# Binder substitutions on an aromatic surface of an N-acetyltransferase domain

The binder covers a surface of β-strands rich in phenylalanine and tyrosine, together with the helices and loops that border them. This surface offers both nonpolar side chains for packing and backbone groups for hydrogen bonding. It belongs to an N-acetyltransferase domain-containing protein, of which the sequence below may be a single domain.

Target sequence: MYKVEALNNEGFPEEERIPLSEFLRYEEQEDANFFAFYHEKEFVGFAFAISNAQAFYVSFFAIMPHLRSHGYGGEIIEKLVNFYQRTMLLEIERLDEPCDNLEQRQARWEFYKSKGFRSSNAFLEYEDLSFEILYRGDSFDEEAYRDIFRRIQEENYFDFEIKHRRFSDY

The starting design is a 67-residue minibinder that meets the target with an N-terminal strand, a long loop and two helices.

Starting sequence: MNIIEEFLSLRLKPPEGFGPFGNTDKAKRHLAKFFKEQIEELKEEEGEDSKNVKALKEMVKLLEESI

All structures and outcomes described here are computational predictions, and none is a laboratory measurement. Each round makes one or two swaps in the binder, always starting from the best design so far and judged against it.

Round 1. E6A alters a strand residue that pairs with the backbone of target Y38 and packs against it, while L31R replaces a first-helix leucine lying against target F34, F46 and F60. Predicted affinity decreases sharply. No reliable binding pose emerges. A charge among three phenylalanines is a plausible cause, although the two swaps cannot be separated.

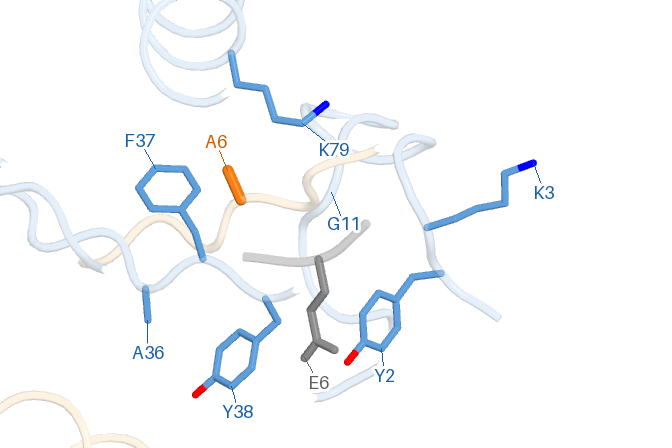
E6A overlaid on the earlier pose near target A36, F37 and Y38, with the old side chain gray, the new one orange and target residues blue. Only one of the repeated predictions is pictured each time, with dashes for its possible hydrogen bonds; the description keeps to bonds found in a majority of the models.

Round 2. N2E changes a residue that only grazes target H39 and E75, and L8Y changes one whose backbone pairs with target A36. The pair is predicted to be deleterious. The tyrosine keeps the backbone bond and adds packing on target A36 and Y38, while the glutamate remains peripheral. Binder R11, P14 and F34 lose contacts, however, so the local gain may come at the expense of fit elsewhere.

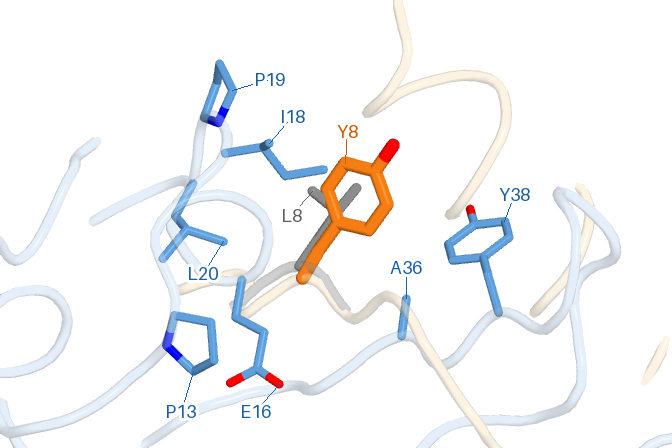
L8Y beside target A36 and Y38.

Round 3. F21H replaces a loop phenylalanine that rests on target Y126. The variant is predicted to bind more weakly. Histidine retains that contact and hydrogen bonds to target S59 and, through its backbone, Y57. Binder E5 gains contacts, while binder R11, F18 and M59 lose some. The new bonds may not repay the cost of removing a polar ring from water.

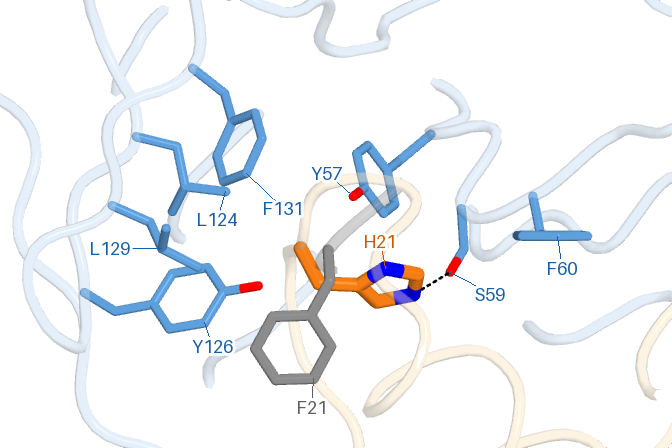
F21H among target Y57, S59, F60 and Y126.

Round 4. In the second helix, E58Q alters a residue touching target F43, and L62D replaces a leucine nestled among target F43, F46, A62, I63 and M64. The predicted effect is strongly negative, and the binder can no longer be placed with confidence. Burying a carboxylate in so nonpolar a site is the likelier problem, though E58Q may contribute.

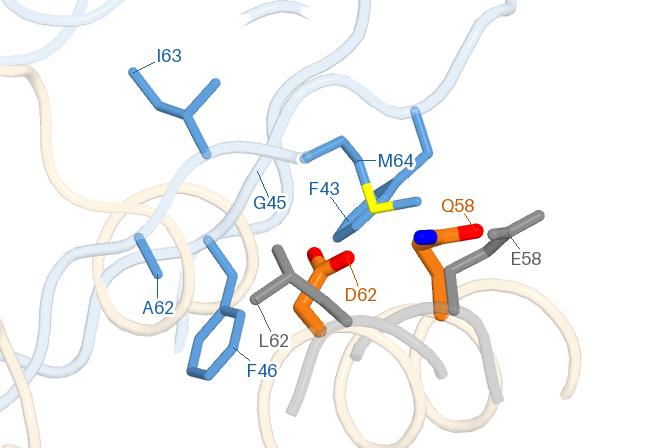
L62D and E58Q superposed on the earlier pose, with target F43, F46 and M64.

Round 5. E6I changes the strand residue paired with target Y38, and F35W enlarges a first-helix ring that contacts target F34 and F46. The combination is computed to be highly unfavorable and yields no dependable pose. Tryptophan may be too bulky here, but this round and round 1 both remove binder E6, so loss of that glutamate is also a candidate.

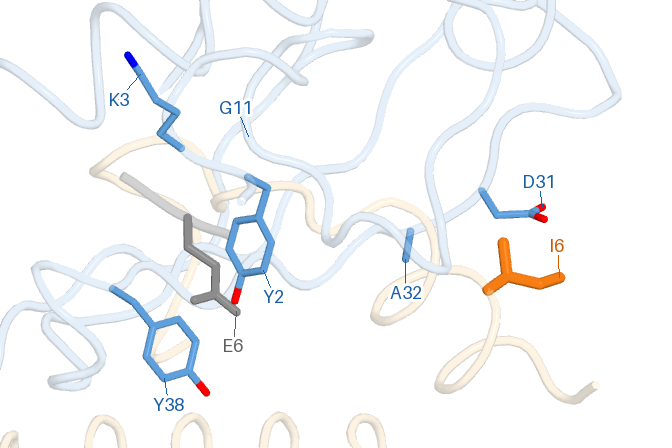
E6I placed on the earlier pose, with target Y2, K3 and Y38.

Round 6. F7I replaces a strand residue packed against target L7, F35, F37 and F83, while K13P replaces a loop lysine that brushes target A32 and E155. Predicted affinity increases, and both swaps are carried forward. Isoleucine keeps only target F35 and F37, proline has no persistent partner, and binder E5 gains a hydrogen bond and packing with target H39. Several loop contacts disappear, so contacts alone do not explain the gain. Isoleucine's preference for strands or proline's stiffening of the loop could be responsible.

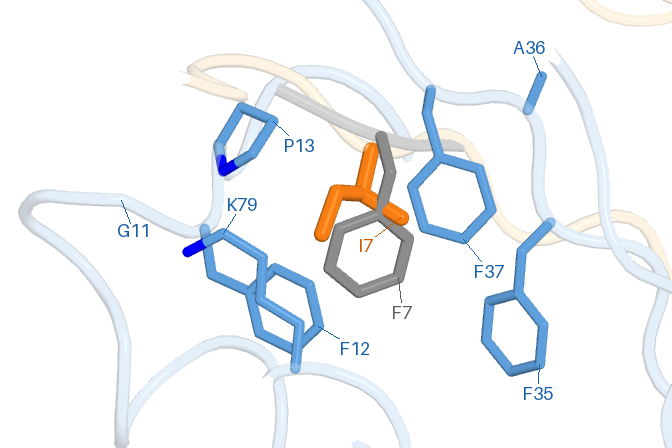
F7I against target F35 and F37.

Round 7. L31Q and L63H replace two leucines, one in each helix, that both lie on target F46 and F60. This variant is predicted to bind much more weakly. The binder shifts, and although histidine keeps both partners, glutamine only skims target F60. Polar side chains probably make poor cover for these rings, but the share due to each swap is unknown.

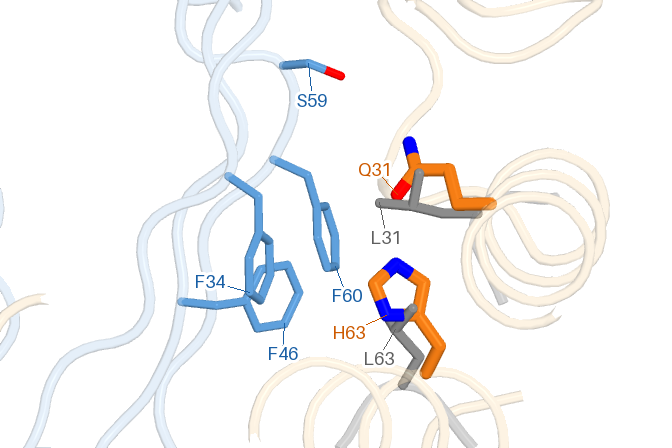
L31Q and L63H around target F34, F46 and F60.

Round 8. P14S and P15N remove adjacent loop prolines, the first without a stable target contact and the second resting on target F48. The change is predicted to be strongly deleterious. The pose moves, and neither new residue holds a contact. Because proline restricts the backbone, a more flexible loop may add to the cost of the lost packing.

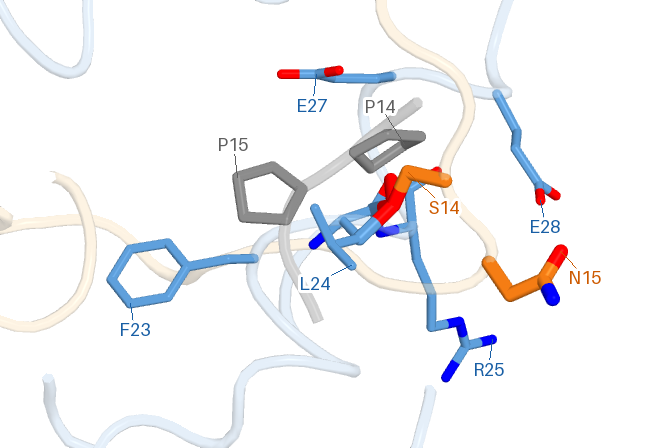
P14S and P15N near target F23, L24 and E27, with the old binder laid onto the new pose.

Round 9. P20D replaces a loop proline set against target L124, Y126 and F131, and M59Q replaces a second-helix methionine on target A36, F43 and F46. Predicted affinity decreases steeply, with no well-defined complex. Each swap brings a polar group to a hydrophobic patch, and either could account for the loss.

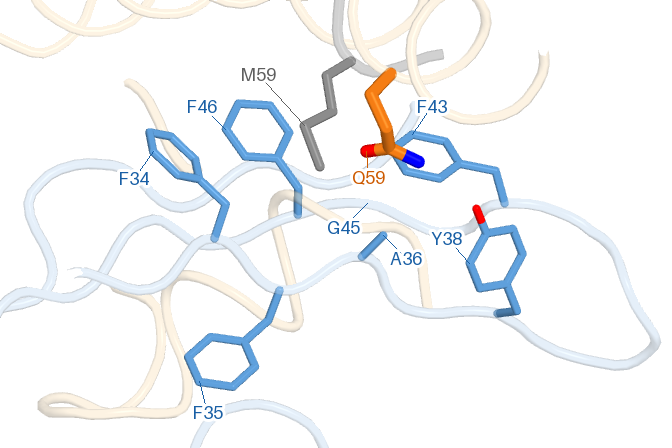
M59Q overlaid on the earlier pose, beside target A36, F43 and F46.

Round 10. I4H changes a strand isoleucine that contacts target F37, V44, Y72, E75 and K79 and forms a backbone hydrogen bond to E75. The swap is predicted to be beneficial and joins the best design so far. The binder repositions, with histidine packing on target Y38 and pairing with its backbone in place of binder E5. Binder I3 now reaches target F37, and binder M1 covers target Y72 and E75. The gain probably reflects this new strand register, the alignment of one strand along another, more than any single histidine contact.

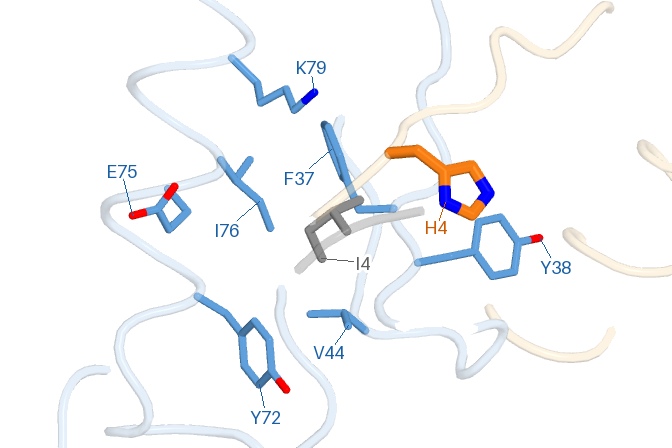
I4H with target F37, Y38, Y72, E75 and K79.

Round 11. S9N lengthens a loop serine that now has no lasting contact with the target. The predicted effect is negative. Asparagine makes only glancing contact with target F23, and the pose shifts. The contacts offer no clear explanation.

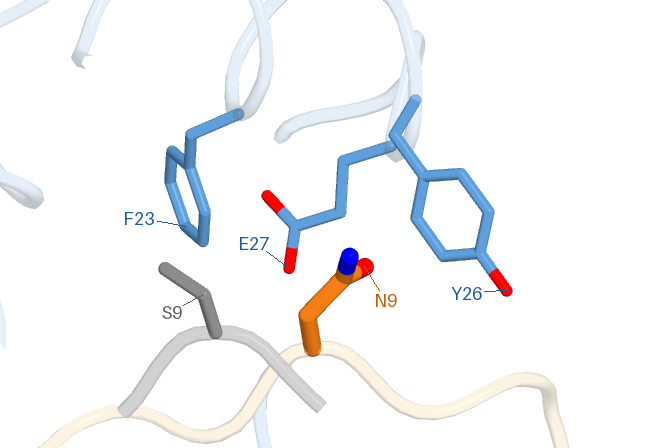
S9N near target F23, Y26 and E27.

Round 12. L62F puts an aromatic ring in place of the leucine surrounded by target F43, F46, A62, I63 and M64. The swap is computed to be very unfavorable. Phenylalanine keeps target F46 and A62 and reaches P65, but gives up the other partners, while binder K61 and E65 lose their hold on target M64 and P65. Taken with round 4, this suggests that the site needs leucine's shape as well as its nonpolar character.

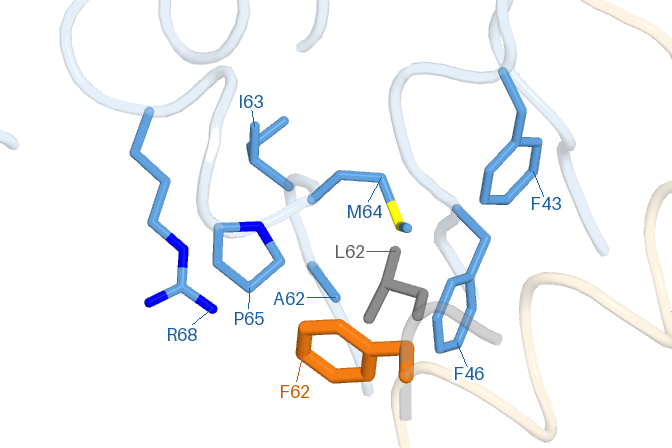
L62F among target F43, F46, A62, M64 and P65.

Round 13. L10V shortens a loop leucine that leans on target F34. The resulting design is predicted to bind more weakly. Valine still touches that ring, but the binder moves and its P13 loses contact with it. A shorter side chain that branches next to the backbone may change how the loop sits.

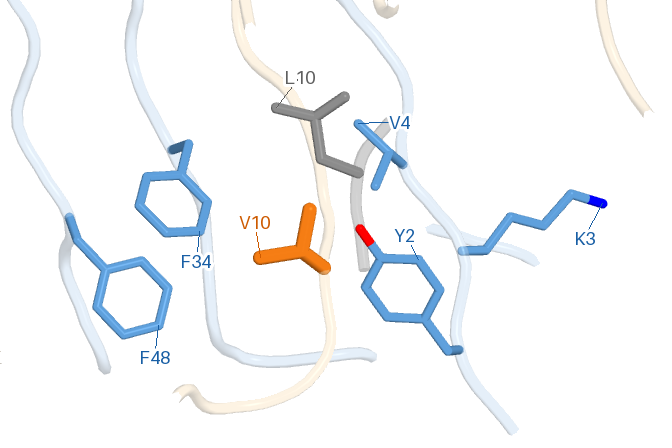
L10V with target F34 and F48.

Round 14. E5D trims one methylene from a strand glutamate that packs on target F35 and F37 and forms a salt bridge with target K79. Predicted affinity decreases greatly. Aspartate instead lies against target H39 and E40, bonding to the backbone of the latter. Binder E6 replaces H4 as the backbone partner of target Y38, as in the starting design. Glutamate's reach therefore seems to help hold the newer register in a way that charge alone cannot.

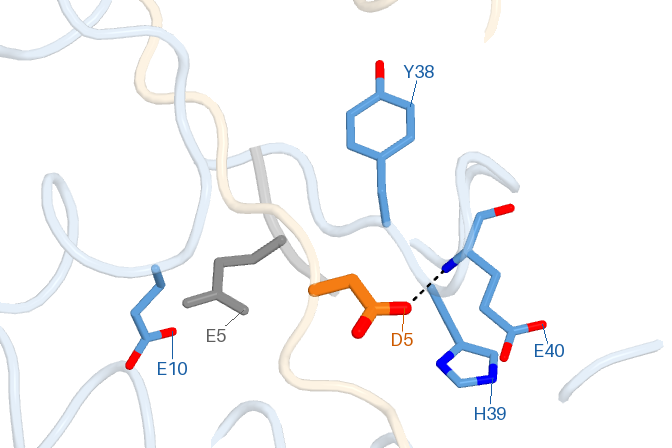
E5D beside target Y38, H39 and E40, with the old binder superposed on the new pose.

Round 15. P14I replaces a loop proline with no regular partner, and F18A removes a ring that contacts target F48, S59 and I152. Together they are predicted to be deleterious. In an altered pose, isoleucine reaches target I50, R151, I152 and E155, whereas alanine keeps only target F48, and binder L8, L10 and L12 lose packing. The added contacts apparently fail to offset these losses, though neither swap is tested alone.

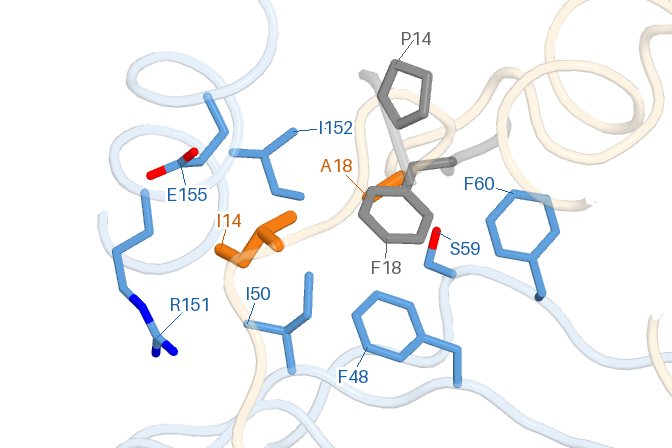
P14I and F18A near target F48, I50, S59 and I152.

Round 16. I3E changes a residue that packs against target F37, Y72, E75 and K79 and bonds to the last through its backbone, while G22P replaces a loop glycine at the fringe of target F60. The pair is computed to be unfavorable. Proline meets target F131, but glutamate finds no stable partner. Binder M1 loses packing, and binder E6 again displaces H4 at target Y38. Losing a nonpolar anchor may let the strand slip, although proline could also strain the loop.

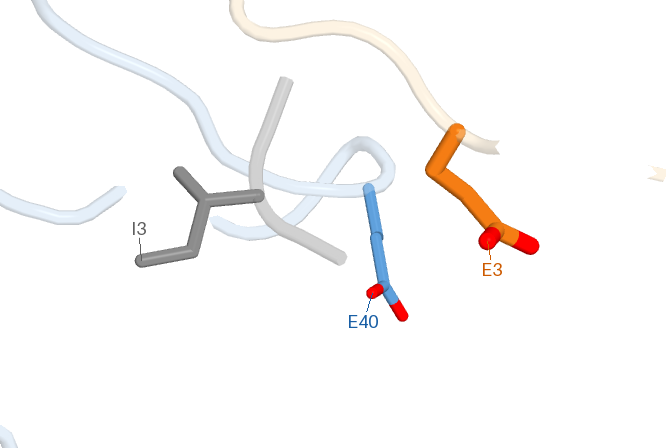
I3E and target E40, with the old binder laid onto the new pose.

Round 17. F18A removes the loop ring on target F48, S59 and I152, and L62F enlarges the leucine on target F43, F46, A62, I63 and M64. The variant is predicted to bind far more weakly. The pose changes, leaving alanine with only a backbone bond to target N156 and phenylalanine on target F46, F60 and A62. Binder G19 also loses its backbone pairing with target S59. Since L62F alone gives a large predicted loss, it may explain much of this one.

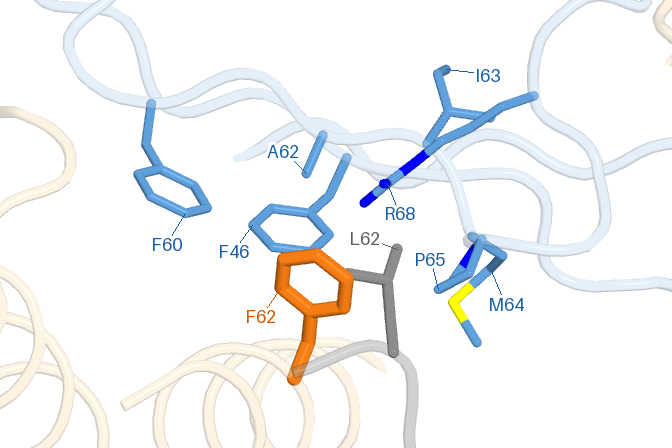
L62F with target F46, F60 and A62.

The best design overall comes from round 10 and carries I4H, F7I and K13P. Its interface is modelled with confidence, and it is predicted to bind far more tightly than the starting design.

Final sequence: MNIHEEILSLRLPPPEGFGPFGNTDKAKRHLAKFFKEQIEELKEEEGEDSKNVKALKEMVKLLEESI

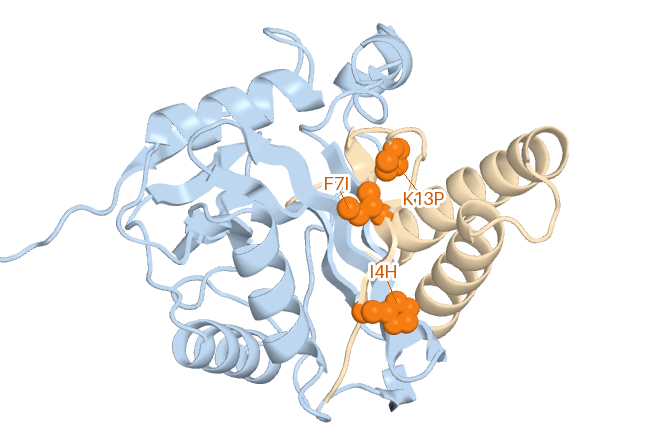
The final complex, with the target pale blue, the binder pale orange and the side chains that differ from the start as orange spheres.

Against this target, the predictions favor a binder strand whose H4, E6 and L8 pair with the backbones of target Y38, A36 and F34. The neighboring binder side chains appear to hold that register: nonpolar I3 on target F37 and Y72, a full-length glutamate at position 5 reaching target K79, and I7 on target F35 and F83. In the binder's loop, they favor serine at 9, leucine at 10 and phenylalanine at 21. Paired swaps suggest, less directly, keeping binder F18 and the prolines at 13, 14, 15 and 20.

In the helices, the favored arrangement places nonpolar binder L31, F35, M59, L62 and L63 over target F34, F43, F46 and F60, with the clearest evidence for leucine at 62. The predictions argue against polar or charged residues on this face, extra bulk at binder position 62, and swaps that gain a local contact while disturbing the strand pairing or the packing of the loop.